# Designing a minibinder against GrdX

The target is the GrdX protein from Bacillota.

Target sequence: MIITNNNKVHEKYKNDYKIYYKECSFREILLYVRDRVHEGYVLLTHPLSSSIKPNETPYKSVLISDYKKILDYKSLMIIENAIITYDKFKKDKDYTIELTDRIIEDFKIVDLSIIQNALS

Starting binder sequence: NDDDDDEQEKFLKKHFKKSHKQSIKTLKELLRKRIADLAHDDDDDDDDEEEEDIIYLQRVLKNAQRNFKREFKFNFGDD

All structures and changes in binding described here are computed predictions, unconfirmed by measurement.

## Round 1: Leu12 to Trp

Changing Leu12 to Trp in the binder's first helix is predicted to stabilize the complex. Leucine rests against the target's Thr45, whereas tryptophan spreads over Leu43, Leu44, Thr45, His46 and Ile78. Its broad ring probably buries surface that leucine leaves exposed. This design becomes the incumbent, the one on which further substitutions are built and judged.

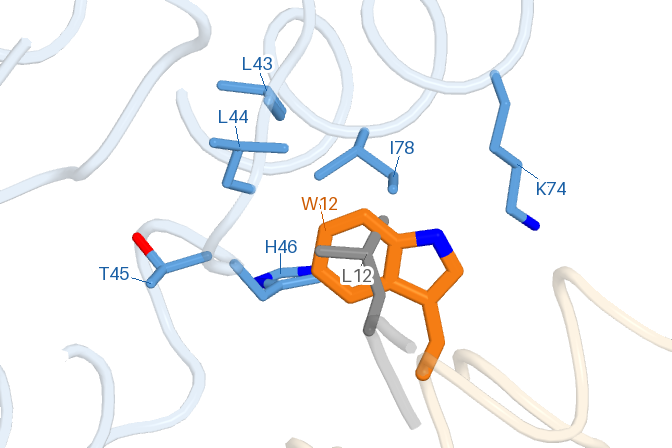
Leu12 to Trp, with the old side chain in gray, the new one in orange, and target residues Leu43 through His46, Lys74 and Ile78 in blue. These views use one predicted model apiece and draw its polar contacts as dashes; a bond that most other predictions lack is treated as absent in the text.

## Round 2: Glu49 to Asp

Glu49 to Asp, in the second helix, leaves predicted binding about the same. Glutamate forms a salt bridge with the target's Arg102, which the shorter aspartate hardly reaches, so this ion pair seems to contribute little. The incumbent stays.

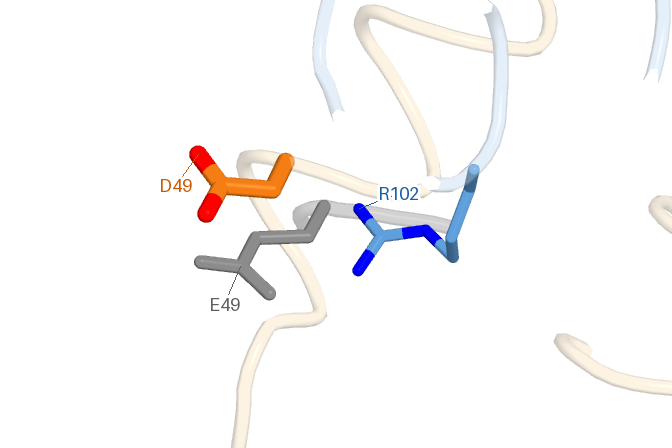
Glu49 to Asp, beside target Arg102.

## Round 3: Gln8 to Phe

With Gln8 to Phe in the first helix, the design is predicted to bind more weakly. The ring keeps glutamine's contact with target Lys74 and adds Ile78, but binder His15 and Ser19 lose hydrogen bonds to target Ser49. Accommodating the ring may shift the helix, at a cost further along it. Gln8 is retained.

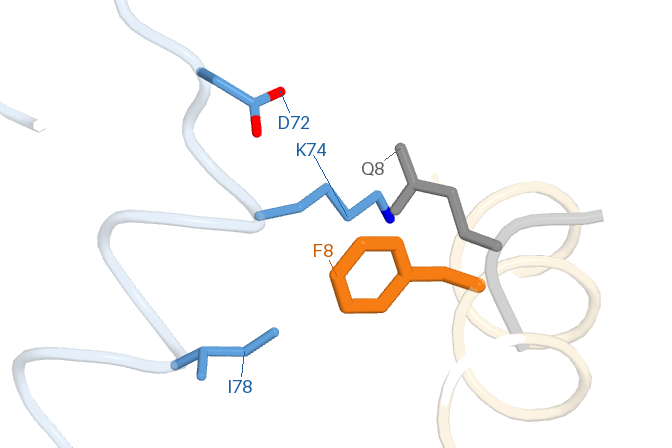
Gln8 to Phe, with target Asp72, Lys74 and Ile78.

## Round 4: Phe11 to Ile and Leu27 to Met

Phe11 to Ile and Leu27 to Met, both in the first helix, are together predicted to destabilize the complex. Position 11 gives up a marginal contact with target Leu44. Leu27 lies against target Ile52 and Val110, while methionine keeps only Ile52. A poorer hydrophobic fit is plausible, though the two effects cannot be separated. Neither substitution is kept.

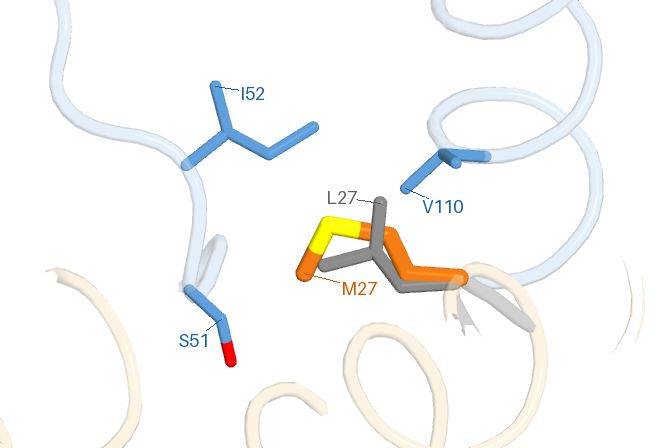
Leu27 to Met, with target Ser51, Ile52 and Val110.

## Round 5: Asp53 to Glu and Asn67 to Asp

Pairing Asp53 to Glu with Asn67 to Asp in the second helix makes no appreciable difference to predicted binding. Glu53 preserves the salt bridge to target Arg102 and adds a hydrogen bond to Thr100. Asp67 trades a hydrogen bond to the target's Ser51 backbone for a salt bridge with Lys53. Hydrogen bonds lost by binder Ser19 and Ser23 may offset the gains, and the incumbent stands.

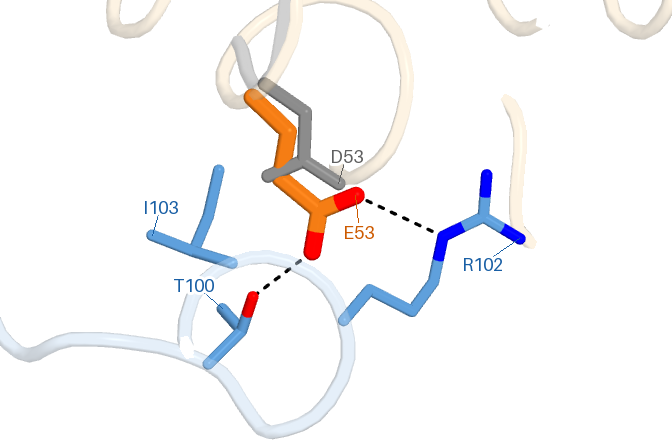
Asp53 to Glu, with target Thr100, Arg102 and Ile103.

## Round 6: Phe16 to Gln and Asp79 to Gln

A design with Phe16 to Gln in the first helix and Asp79 to Gln at the C terminus is predicted to bind more tightly. Phenylalanine leans on target His46 and Ser49; glutamine keeps the His46 contact and hydrogen-bonds to the Leu48 backbone. Binder His20 also settles against target Ser49 and Ser50.

Position 79 has no lasting target contact in either form, making Gln16 the likelier contributor, although it is not tested alone. Both substitutions enter the new incumbent.

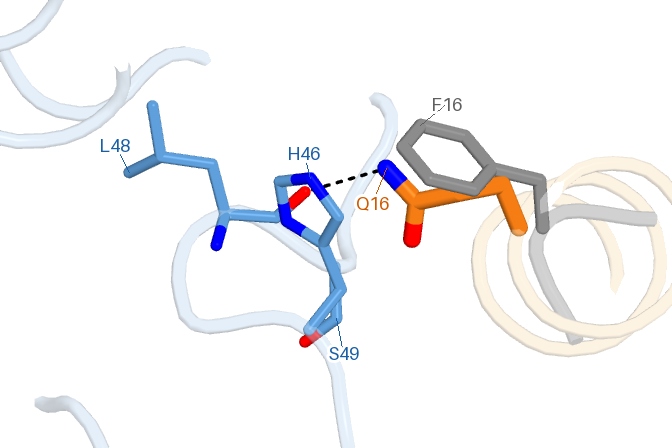
Phe16 to Gln, with target His46, Leu48 and Ser49.

## Round 7: Leu27 to Tyr and Glu71 to Asp

Leu27 to Tyr, combined with Glu71 to Asp in the second helix, is predicted to destabilize the complex. Tyrosine adds target Phe107 to leucine's contacts, and position 71 loses a glancing contact with target Lys53. Binder Ser19 and His20 lose contacts with target Ser49, suggesting that the bulky ring disturbs the seating of the first helix. The pair is discarded.

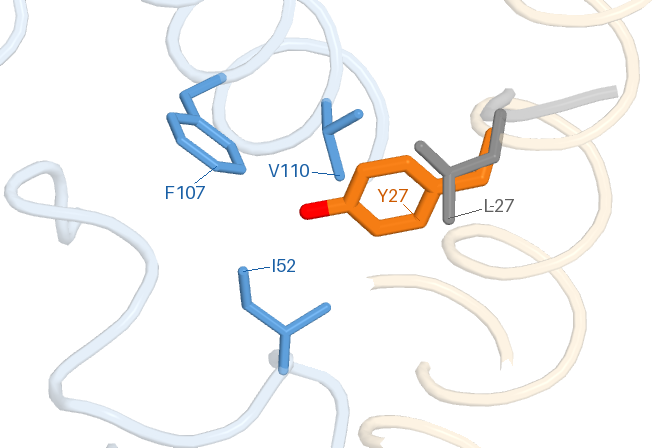
Leu27 to Tyr, with target Ile52, Phe107 and Val110.

## Round 8: Gln16 to Phe and Leu27 to Tyr

Reverting Gln16 to Phe alongside Leu27 to Tyr gives a design predicted to bind more weakly. Phe16 regains contact with target Ser49, but its side chain cannot hydrogen-bond to the Leu48 backbone. Tyr27 again reaches target Phe107, and binder His20 again loses contact with the target loop around Ser49. Either substitution could be responsible, and neither is carried forward.

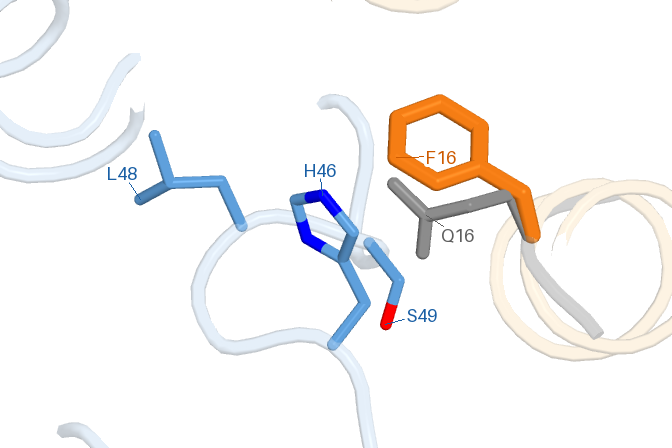
Gln16 to Phe, with target His46, Leu48 and Ser49.

## Round 9: Trp12 to Leu and Glu49 to Asn

Together, Trp12 to Leu and Glu49 to Asn are predicted to destabilize the complex. Leucine holds target Leu44 and Thr45 but releases Leu43, His46, Lys74 and Ile78, while asparagine forfeits the salt bridge to target Arg102. That bridge seemed dispensable in round 2, so the missing ring is the likelier cause. The incumbent remains.

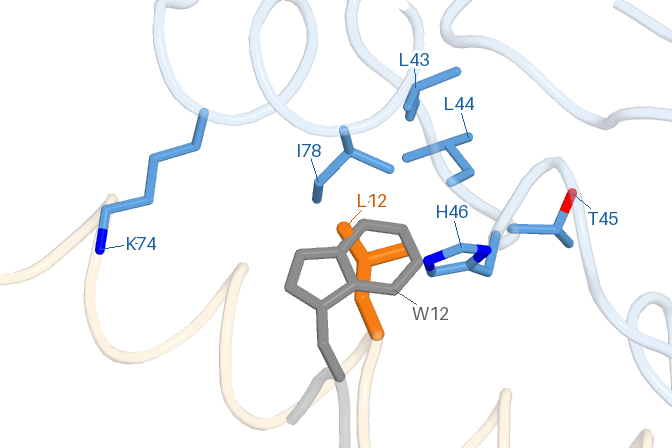
Trp12 to Leu, with target Leu43 through His46, Lys74 and Ile78.

## Round 10: Leu27 to Tyr and Glu49 to Asn

With Leu27 to Tyr and Glu49 to Asn, the binder is predicted to bind more weakly. Tyrosine again adds target Phe107, Asn49 only grazes target Arg102, and binder Ser23 and Arg34 lose hydrogen bonds to the target backbone. Tyr27 has now fared poorly with three different partners, which suggests, without isolating it, that it fits less well than leucine. Both substitutions are dropped.

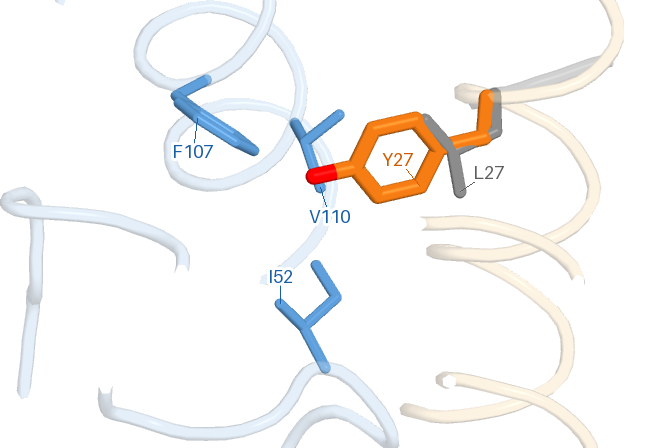
Leu27 to Tyr, among target Ile52, Phe107 and Val110.

## Round 11: Trp12 to Leu

On its own, Trp12 to Leu is predicted to destabilize the complex. The patch it covers shrinks to target Leu44 and Thr45, and new polar contacts elsewhere, including a salt bridge from binder Glu9 to target Lys74, do not compensate. This reversal supports the reading of round 1, and Trp12 stays.

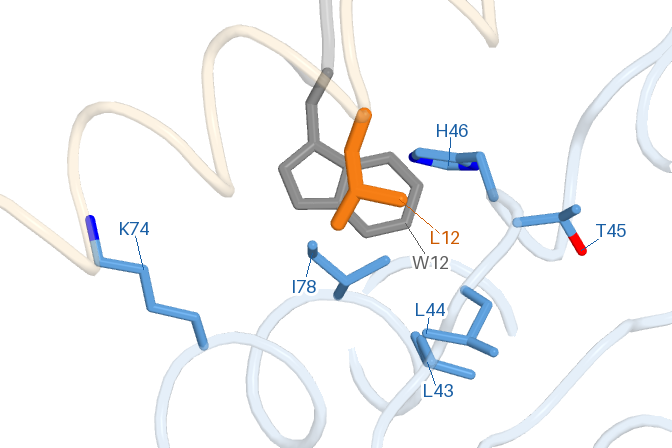
Trp12 to Leu, beside target Leu43 through His46, Lys74 and Ile78.

## Round 12: Thr26 to Arg and Asp53 to Gln

Thr26 to Arg in the first helix and Asp53 to Gln in the second yield a design predicted to bind more weakly. Arginine still lies against target Ile109, Val110 and Ser113 but lacks threonine's hydrogen bond to Ser113. Neutral Gln53 keeps target Ile103 and loses the Arg102 salt bridge. Either polar loss could matter, and the incumbent is unchanged.

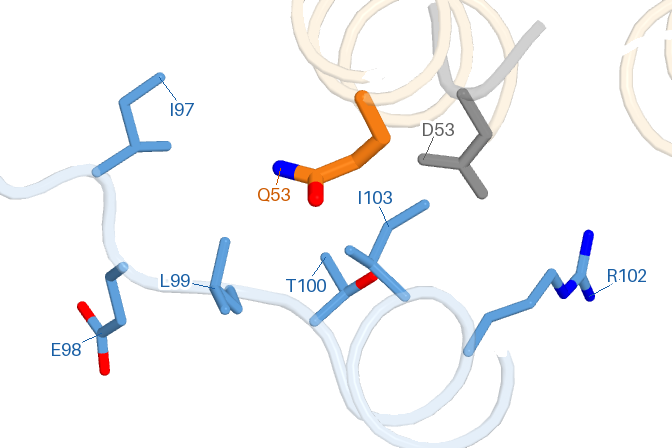
Asp53 to Gln, with target Ile97 through Thr100, Arg102 and Ile103.

## Round 13: Gln22 to Glu and Glu49 to Lys

Predicted binding is essentially unchanged by Gln22 to Glu, in the first helix, with Glu49 to Lys. Glu22 stays against target Ser113 and Asn117 and gains a hydrogen bond to Ser113. Lys49 loses the salt bridge and scarcely meets target Arg102. Unless the effects cancel, position 49 tolerates even a reversed charge. Neither is adopted.

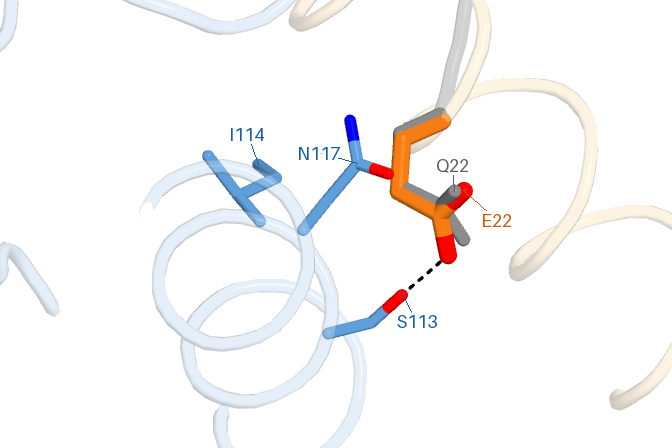
Gln22 to Glu, with target Ser113, Ile114 and Asn117.

## Round 14: Lys62 to Arg

Lys62 to Arg, in the second helix, is predicted neither to stabilize nor to destabilize the complex. Both side chains are positive and neither makes a persistent target contact, so the interface probably sees little difference. The incumbent keeps Lys62.

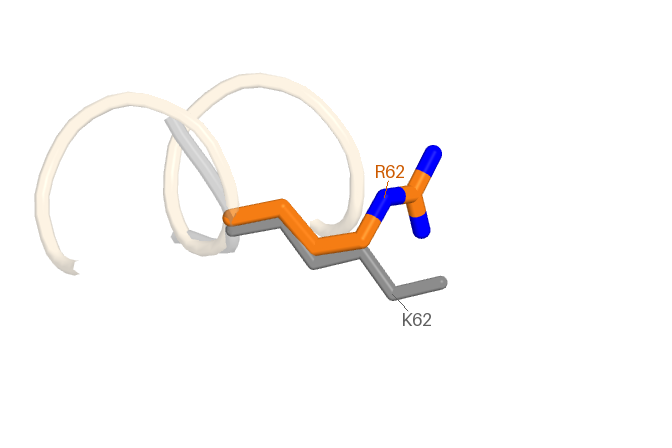
Lys62 to Arg, with no target residue near enough to be drawn.

## Round 15: Phe11 to Arg and Leu30 to Ala

Phe11 to Arg and Leu30 to Ala, both in the first helix, are predicted to destabilize the complex greatly. Leu30 sits against target Asp106 and Ile109, whereas alanine only brushes Asp106. Arg11 loses phenylalanine's faint contact with target Leu44, and binder Gln16 lets go of target His46 and Leu48.

Removing two hydrophobic side chains may leave a gap and unsettle the helix, but the share of each is unknown. The pair is rejected.

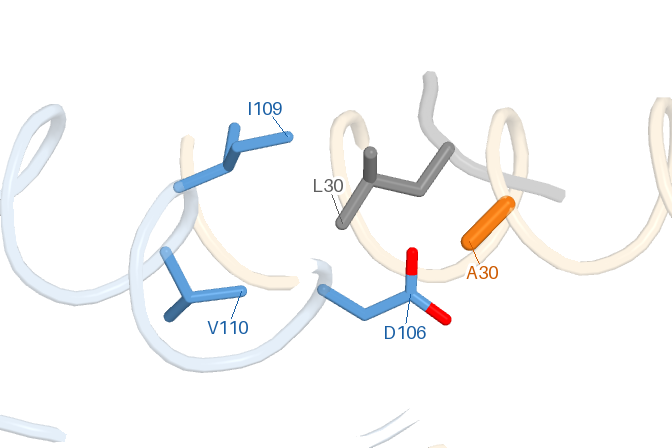
Leu30 to Ala, with target Asp106, Ile109 and Val110.

## Round 16: His20 to Asn and Glu49 to Gln

His20 to Asn in the first helix, with Glu49 to Gln, leaves predicted binding about level. Asparagine loses contact with target Ser49 but preserves histidine's hydrogen bonds to the Ser51 side chain and backbone, which may be this position's main job. Gln49 gives up the bridge to target Arg102 at no evident cost. The incumbent holds.

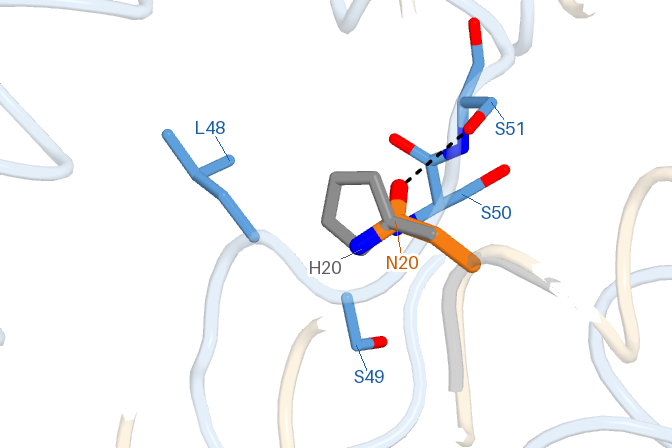
His20 to Asn, with target Leu48, Ser49, Ser50 and Ser51.

## Round 17: Asp53 to Gly

After Asp53 to Gly, the design is predicted to bind more weakly. Glycine loses the salt bridge to target Arg102 and most of the contact with Ile103. Binder Arg34 and Glu49 also lose bonds to Arg102, so Asp53 may hold that arginine in place for its other partners. Glycine may loosen the helix as well. Asp53 is retained.

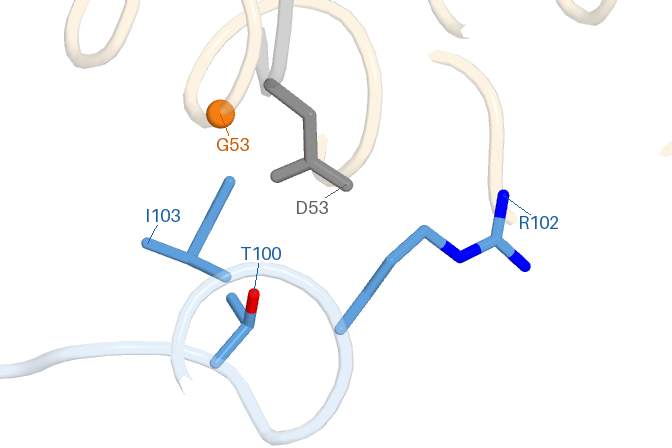
Asp53 to Gly, with target Thr100, Arg102 and Ile103.

## Round 18: Gln16 to Val and Arg34 to Gln

Gln16 to Val and Arg34 to Gln, both in the first helix, are predicted to destabilize the complex. Valine touches target His46, but its side chain cannot bond to the Leu48 backbone. Gln34 relieves a like-charge approach to target Arg102, yet loses the hydrogen bond to its backbone and reduces the salt bridge with target Asp106 to a hydrogen bond. Both substitutions may contribute, and neither is kept.

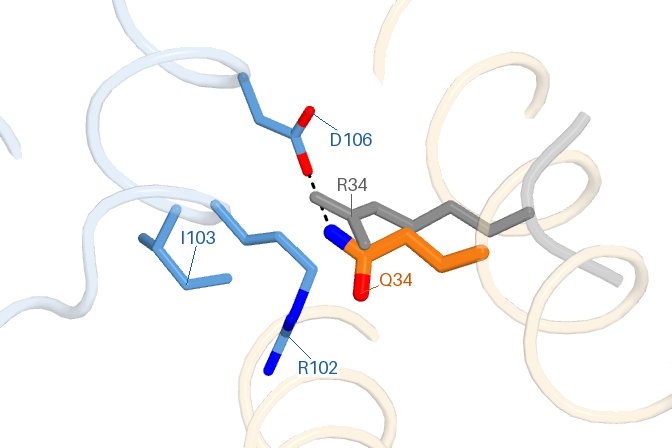
Arg34 to Gln, with target Arg102, Ile103 and Asp106.

## The final design and what GrdX wants

The best design overall is the incumbent from round 6, carrying Leu12 to Trp, Phe16 to Gln and Asp79 to Gln. It is predicted to bind far more tightly than the starting design, with a confidently modelled interface.

Final binder sequence: NDDDDDEQEKFWKKHQKKSHKQSIKTLKELLRKRIADLAHDDDDDDDDEEEEDIIYLQRVLKNAQRNFKREFKFNFGDQ

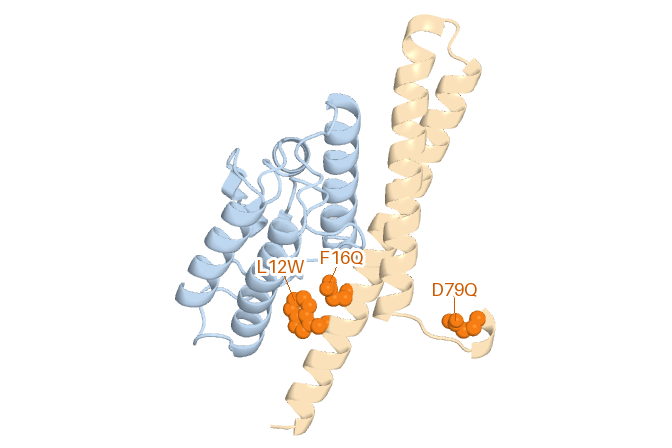
The final complex, with the target in pale blue, the binder in pale orange, and side chains that differ from the start as orange spheres.

The predictions most clearly favor a large aromatic side chain at binder position 12, where tryptophan covers target Leu43 through His46, Lys74 and Ile78. Along the target loop from Leu48 to Ser51, they appear to favor hydrogen-bonding binder residues: glutamine at 16, and histidine or asparagine at 20.

Facing target Ile52 and the helix from Arg102 to Asn117, the favored binder keeps leucines at 27 and 30, Thr26 for its hydrogen bond, and Arg34 opposite target Asp106, although this evidence comes from paired substitutions. Position 53 does best with an acidic side chain for target Arg102. Binder Tyr56, Leu57 and Val60 add hydrophobic contacts but are untested, while positions 49 and 62 appear tolerant.

The predictions argue against shrinking Trp12, removing the charge at 53 or placing phenylalanine at 8. Less directly, they disfavor tyrosine or methionine at 27, and they strongly disfavor the pairing of Arg11 with Ala30. Extra local contact does not appear to help when the first helix loses its hydrogen bonds to the target loop.